The target is a eukaryotic UBC core domain-containing protein: MSRRRKKNISKAVEPRNFRLLRELDEGQKNSNTSEVSYGLEDPEDTYLSSWIGTIIGPQSTVHYGRIYSIKLYCDDDYPKKAPIVRFKTKINMDCVNNDGTINITKFPLLGPNSWDHTTTLETILIHIRNKMQESQNKNLRQPNEGEEYN

The starting nanobody, numbered sequentially along its chain, is: QVQLVESGGGLVQAGGSLRLSCAASGRSISDFDVGWYRQAPGKQRELVAAINTDGSTWYGDFVKGRFTISRGNAKNTVYLQMNSLSVEDTAVYYCAAFLDPSFVRLFLPSSKNQYWGQGTQVTVSS

Predicted complex (target, then binder):
């Protein structure tokens, strides 16, 4: 393997606020055609920090017919670092801890060694929805529909 | 209060060059991440180039080495040098500045942290 491939693999990271403005525009454009959606928790948030995502539970799972709200927090280091992701709507699945936070061992996309600065908020939500369809998750007993974490 | 004023747009023939300027007043531009956006009629705006407070730069893939973003902090200005222009570069170009996140935590909760210029028209004729 050539060591030259490692020297310049780091593409310039899109600056945080420019990246988040692009994601906001894309989310508004695609809101009508997707099983996931996302936007700012507070429309007045000029820091672009606090986001809310929505996932529609996939067919052929115990999640079907449910709508999940998920908080995504983009700190000063986004997209160099993954956002902090936490479920607002209660869910039983292998990558979600009892407080609604994500178990990175079961969801390595958000882990510090696997996070890629080109990964978007939409991609995160899609991957979470895909996890709902996996055999270990699709039939797990669920909390009451619409129940929320603190 | 910060104001951004773009200049340097105009009519140019394909293959030509233009230099856009984004002059800041009210505060040092060196405190800001600064980007150039463009928007053509009927298209969504897109980020052309950005320069961080640490001097690192970013360019959209369509730039293909033709443009260079730089700072003139002594003149409180950020520049976009545009070379080898083509008709596809015709758009209104906007300067945007975002206060470095480390400064944001030191201000009142309602402090404005992003600023936009009015835009400057670039028209490339064949």
């Amino acid at each position: 393997m050539s060591r030259r491939r490692k020297k310049n693999i780091s593409k310039a990271v899109e600056p945080r606020n420019f990246r988040l403005l692009r994601e906001l525009d894309e989310g508004q454009k695609n809101s009508n055609t997707s099983e996931v959606s996302y936007g700012l928790e507070d429309p007045e948030d000029t820091y672009l920090s606090s986001w809310i995502g929505t996932i529609i539970g996939p067919q052929s799972t115990v999640h079907y017919g449910r709508i999940y709200s998920i908080k995504l927090y983009c700190d000063d280091d986004y997209p160099k670092k993954a956002p902090i992701v936490r479920f607002k709507t209660k869910i039983n699945m292998d990558c979600v801890n009892n407080d609604g936070t994500i178990n990175i061992t079961k969801f390595p996309l958000l882990g510090p060694n696997s996070w890629d600065h080109t990964t978007t908020l939409e991609t995160i939500l899609i991957h979470i929805r895909n996890k709902m369809q996996e055999s270990q998750n699709k039939n797990l007993r669920q909390p009451n529909e619409g129940e929320e974490y603190n | 209060q910060v104001q951004l004023v773009e200049s340097g747009g105009g009519l140019v023939q394909a293959g030509g060059s233009l230099r856009l300027s984004c002059a800041a007043s009210g505060r040092s531009i060196s405190d800001f991440d600064v980007g150039w956006y463009r928007q053509a009629p009927g298209k969504q705006r897109e980020l052309v180039a950005a320069i961080n407070t640490d001097g690192s730069t970013w360019y959209g893939d369509f730039v293909k080495g033709r443009f260079t973003i730089s700072r003139g902090n002594a003149k409180n200005t950020v520049y976009l040098q545009m070379n080898s222009l083509s008709v596809e570069d015709t758009a209104v170009y906007y300067c945007a500045a975002f206060l470095d996140p480390s400064f944001v935590r030191l201000f009142l909760p309602s402090s404005k942290n992003q600023y936009w210029g009015q835009g400057t028209q670039v028209t490339v004729s064949s």

All structures and outcomes here are computed predictions, with no affinity measurements behind them.

What does Q114E, in the binder's CDR3, do? It is expected to reduce affinity. The glutamine has no stable partner on the target, and the glutamate variant cannot be placed with confidence, so the contacts leave the loss unexplained. The starting design remains the incumbent.

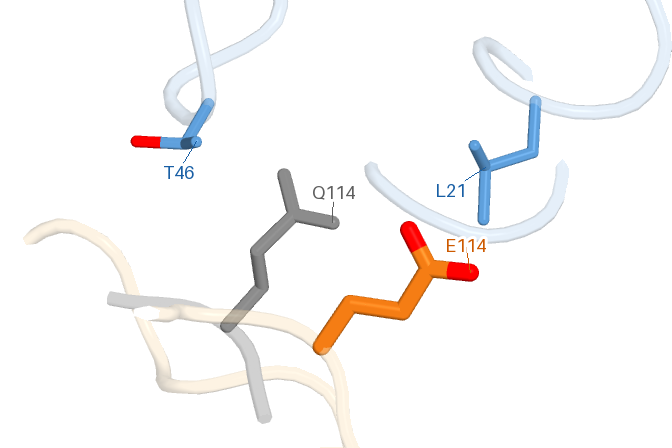
Q114E is shown near target L21 and T46, with the old side chain gray, the new one orange and target residues blue. Here and below, any dashes link polar atoms that lie close in one sampled model; some don't hold up in repeat predictions, and the text doesn't count them.

How does D33N+V104I+R105W, spanning CDR1 and CDR3, compare? Expected affinity falls, and no reliable binding mode emerges. In the incumbent, D33 grazes target F18, V104 rests on target Y47, and R105 forms a salt bridge with target D76. Tryptophan cannot keep that charge pair, though any of the replacements could be responsible.

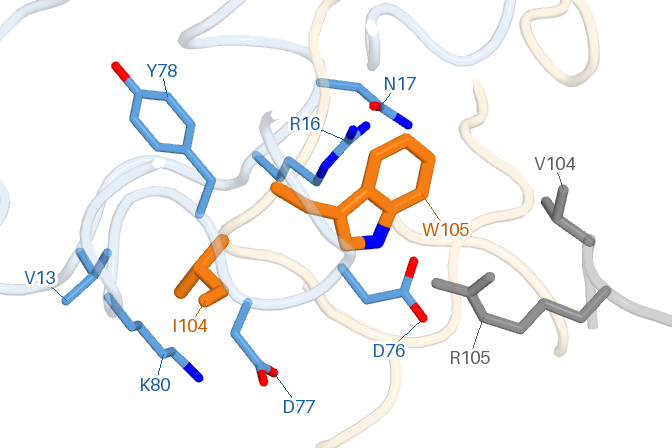
R105W and V104I are laid onto the incumbent's pose, near target R16, N17 and D76.

Suppose CDR3 takes P101Y instead? This variant is expected to reduce affinity. Binder P101 lies against target D76, whereas the tyrosine's position is uncertain. Proline is compact and restricts the backbone, so it may help shape the loop.

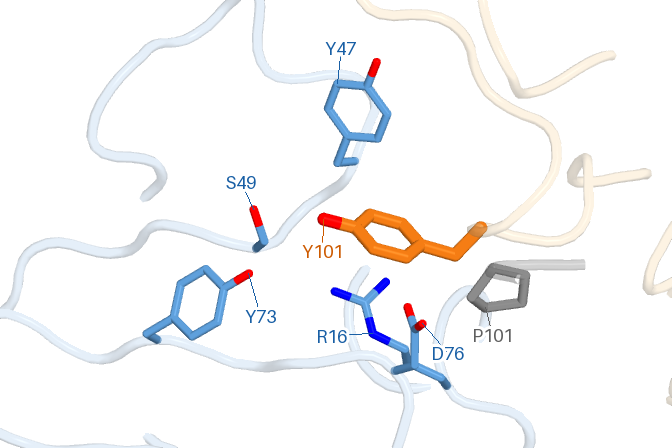
P101Y appears with target R16, Y47, Y73 and D76.

What comes of shortening a CDR3 side chain with V104A? Affinity is expected to stay about the same. Alanine meets target Y47 just as valine does, suggesting that the extra methyl groups add little. The incumbent keeps its valine.

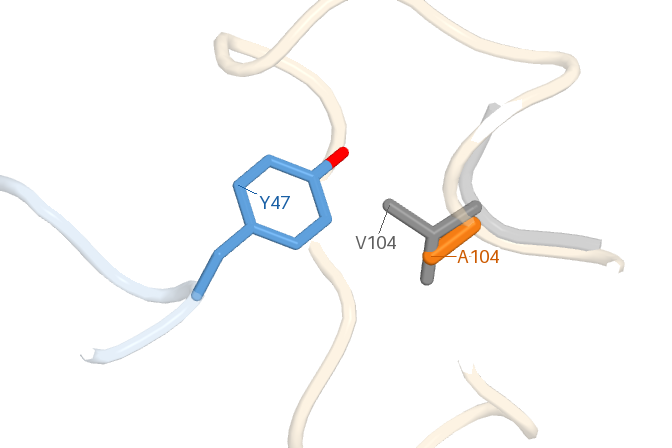
V104A is shown beside target Y47.

And F98I, which trades a CDR3 ring for a branched chain? The prediction is reduced affinity. Binder F98 nestles against N17, F18 and L21 on a target helix, and the isoleucine variant has no dependable placement. Both residues are hydrophobic, so shape probably matters here.

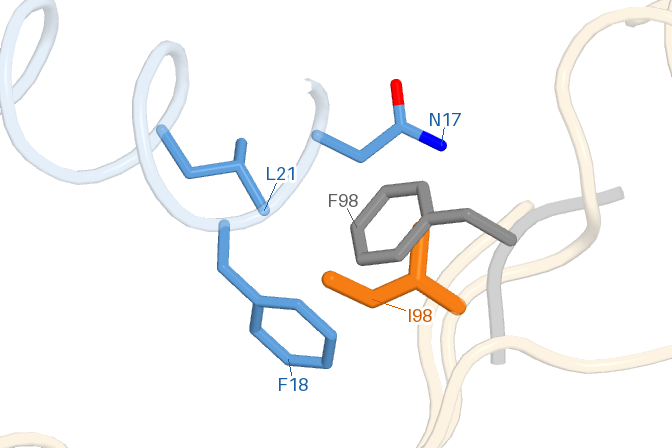
F98I is shown with target N17, F18 and L21.

What follows from A50D+F98D+P109A, in CDR2 and CDR3? Together they are expected to reduce affinity, leaving the complex ill defined. Beforehand, A50 touches target P15 and F18, F98 covers the neighbouring helix surface, and P109 skims target Y47. Burying carboxylates around target F18 is a plausible cost, although this variant does not isolate it.

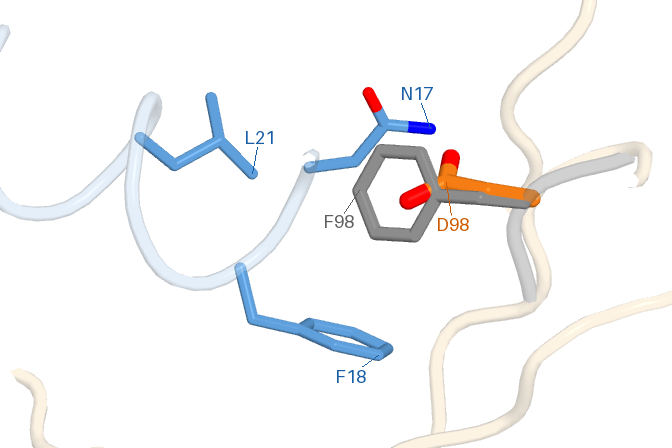
F98D is overlaid on the incumbent's pose beside target N17, F18 and L21.

How does the binder respond to N52E in CDR2? The replacement is expected to enhance affinity. Asparagine only just reaches target P15, while the longer glutamate settles against it, and framework Q44 gains a hydrogen bond to target K29. Reach may matter more than charge, since no new salt bridge appears. This variant becomes the incumbent.

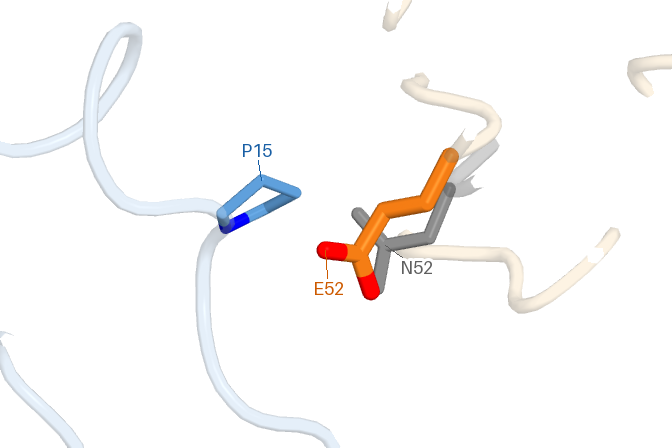
N52E is shown next to target P15.

With E52 in place, what about V34Y+P101Y+N113Y, in CDR1 and CDR3? A large reduction in affinity is expected. The incumbent has V34 at the edge of target F18, P101 against target D76, and N113 hydrogen bonded to target T46, including its backbone. The tyrosines may disturb this arrangement, but without a credible model their effects cannot be told apart.

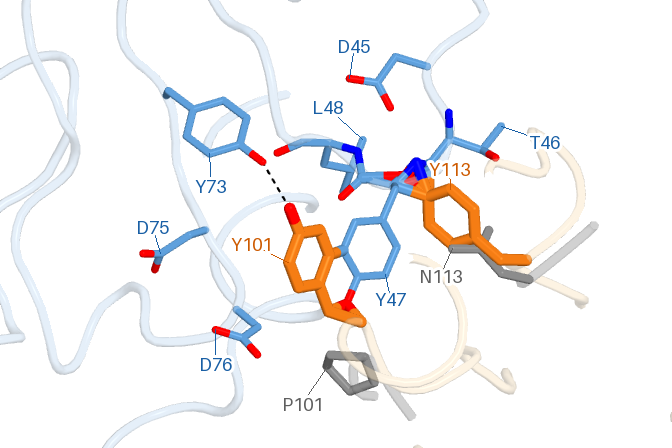
P101Y and N113Y appear with target T46, Y47, L48 and D76.

Where does P101A, in CDR3, leave the design? It is expected to reduce affinity. Proline's packing against target D76 gives way to glancing contact with target Y47 and D76. Elsewhere, binder Q44 loses its bond to target K29, and binder A50 leaves target P15. With both larger and smaller residues faring worse, proline's ring itself seems useful.

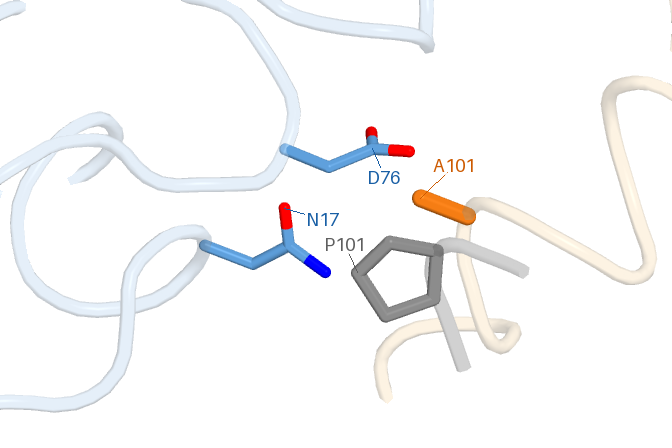
P101A is shown with target N17 and D76.

What happens with G35V+F98Y+R105N, across CDR1 and CDR3? Expected affinity drops sharply, and the binder's placement becomes uncertain. Binder G35 and F98 both adjoin target F18, where added bulk may fit poorly, and asparagine cannot sustain the salt bridge from R105 to target D76. The blame could be shared.

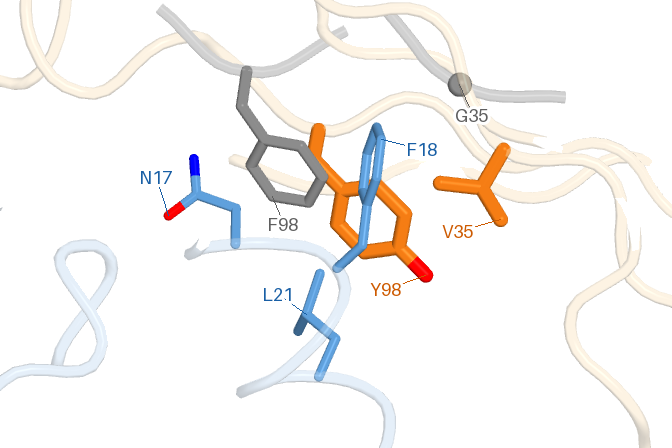
F98Y and G35V appear beside target N17, F18 and L21.

How does F98L fare on its own in CDR3? It is expected to reduce affinity. No trustworthy arrangement replaces the ring's contacts with target N17, F18 and L21. As with isoleucine, this incumbent seems to depend on the broad aromatic face.

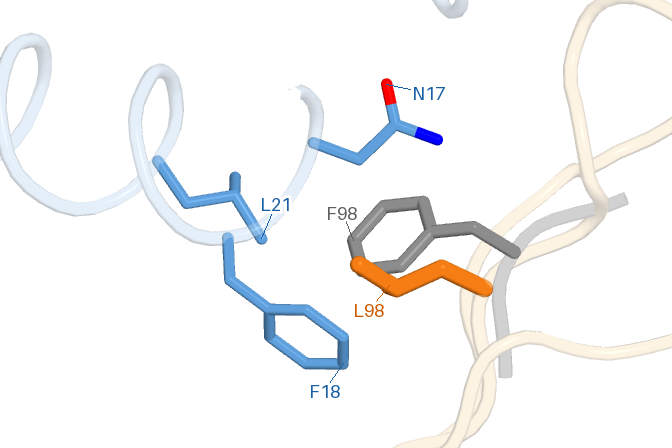
F98L is shown against target N17, F18 and L21.

What of its CDR3 neighbour, with L99R? This replacement is expected to reduce affinity greatly. Binder L99 merely brushes target N17, and the variant yields no convincing complex, so direct contacts explain little. Leucine might instead support the loop's own fold.

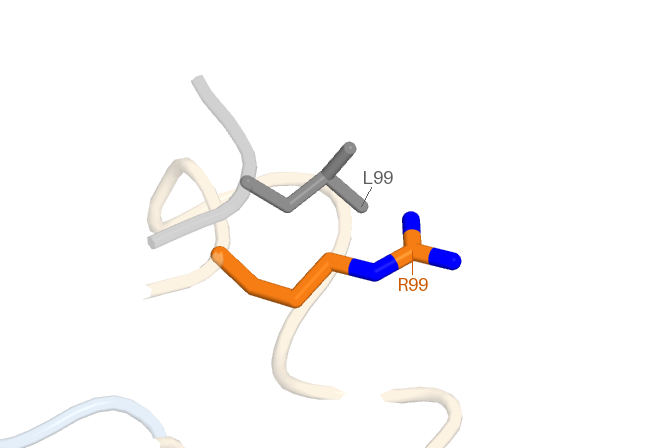
L99R is shown with no target residue close enough to draw.

What if CDR3 takes V104A+L108P+N113E? The prediction is much reduced affinity, with no settled binding mode. In the incumbent, V104 and, faintly, L108 touch target Y47, while N113 hydrogen bonds to target T46. Since V104A alone makes little difference in the starting design, suspicion falls on proline's backbone constraint or the new charge at 113.

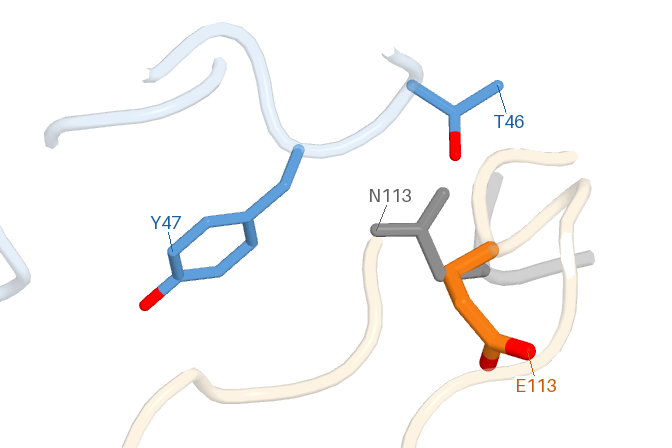
N113E appears near target T46 and Y47.

What does Q114Y bring to CDR3? It is expected to enhance affinity greatly. Where glutamine scarcely reaches target L21, tyrosine lies against target L21 and L48, and these leucines plausibly suit a ring better than an amide or the earlier glutamate.

The binder also shifts. Its framework Y37, Q39 and Q44 gain hydrogen bonds to the target's F18 backbone, K29 and E26, respectively. Binder Q44 releases target K29, and binder A50 and E52 leave target P15. The new incumbent carries N52E+Q114Y.

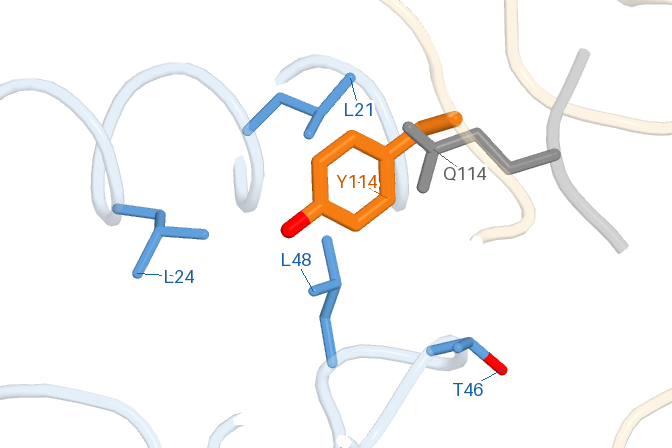
Q114Y is shown among target L21, L24, T46 and L48.

How does G35D in CDR1 affect this design? Affinity is expected to fall steeply. Glycine sits at the margin of target F18, and the aspartate variant cannot be positioned reliably. There may be little room for a side chain here, particularly a charged one.

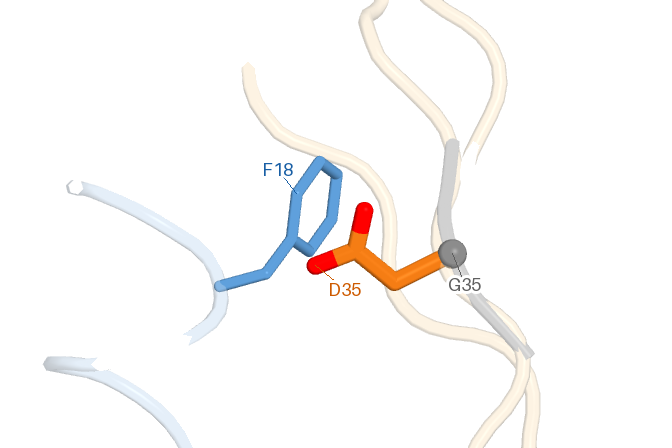
G35D is laid onto the incumbent's pose beside target F18.

And A50N+W58L+F98L, in CDR2 and CDR3? The combination is expected to reduce affinity severely, and its geometry is unresolved. The incumbent's A50 meets target F18, and its F98 now meets target N17, L21 and L48. Binder W58 spreads across target A12, E14 and P15 and hydrogen bonds to the backbone of target V13. Leucine has neither tryptophan's breadth nor its side-chain donor, which is one possible cost among several.

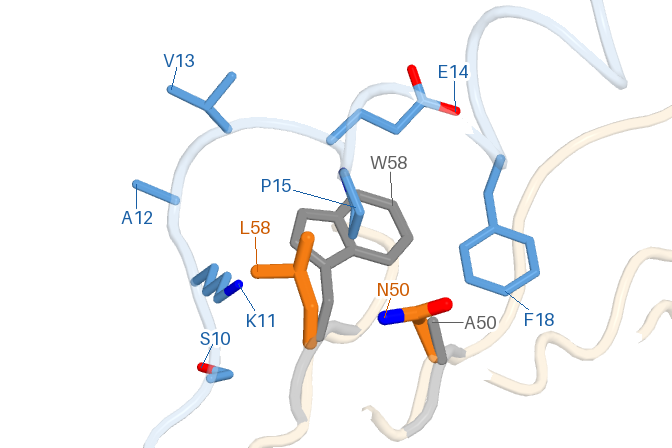
W58L and A50N are overlaid on the incumbent's pose, near target A12, V13, E14, P15 and F18.

What is the effect of F98L+R105S+N113F, all in CDR3? This variant is expected to enhance affinity. Position 113 gives up its hydrogen bond to target T46 and lays a ring along the target loop at E44, D45, T46 and L48. Binder L98 keeps target N17 and L48 but loses L21, while position 105 has no lasting contact before or after.

The binder moves again, bringing P101 onto target Y47 and framework D61 onto target A12, with a hydrogen bond to its backbone. Binder Q39 and Q44 lose their links to target K29 and E26. The ring at 113 may compensate for the smaller residue at 98, but no variant isolates it. All three replacements pass into the incumbent.

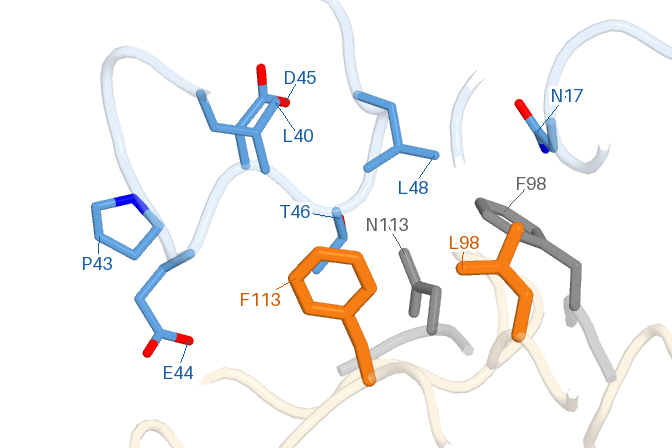
N113F and F98L appear with target N17, E44, D45, T46 and L48.

What does L98S then do in CDR3? It is expected to reduce affinity substantially. Leucine fits against target N17 and L48, whereas the serine variant finds no clear placement. A small polar side chain probably leaves that space unfilled, and the incumbent keeps L98.

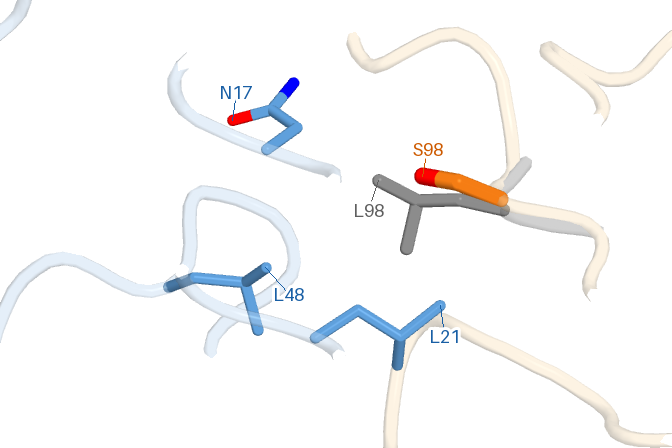
L98S is laid onto the incumbent's pose with target N17, L21 and L48.

The best design overall carries N52E+F98L+R105S+N113F+Q114Y, has a confidently modelled interface, and is expected to bind far more strongly than the start: QVQLVESGGGLVQAGGSLRLSCAASGRSISDFDVGWYRQAPGKQRELVAAIETDGSTWYGDFVKGRFTISRGNAKNTVYLQMNSLSVEDTAVYYCAALLDPSFVSLFLPSSKFYYWGQGTQVTVSS

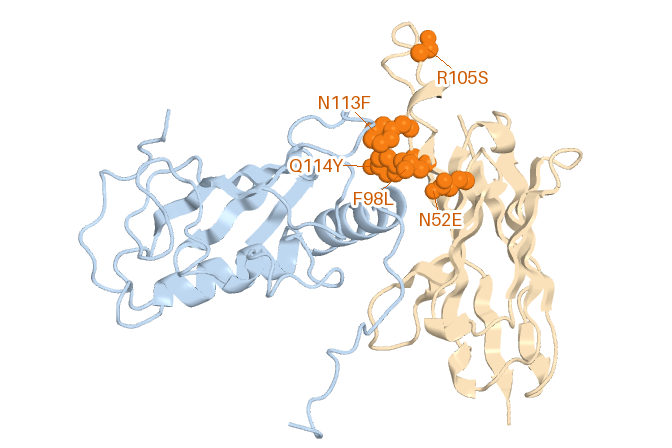
The whole final complex shows the target in pale blue, the binder in pale orange and side chains that differ from the start as orange spheres.

What, then, does this target want from a binder? The predictions favor broad hydrophobic and aromatic packing. The clearest case is tyrosine at binder position 114, which ends up against target L21 and L24 and hydrogen bonds to target Q28. Nearby, binder F113 covers the target loop around T46, and framework W116 meets target L21 and D25. Position 98 appears to need a sizeable hydrophobe, with leucine favored only in a design that also has S105, F113 and Y114.

The favored design surrounds target F18 with binder D33, Y37, L47 and A50, and keeps tryptophan at 58 along target A12 to P15. Binder P101 and V104 supply compact contacts with target Y47 and T46. Polar support comes from binder D61 at the backbone of target A12 and from binder R45, which forms a salt bridge with target D25 despite the like charge of target K29 nearby.

The predictions disfavor replacing binder P101, shrinking position 98 to serine, or introducing aspartate at 35, arginine at 99 or glutamate at 114.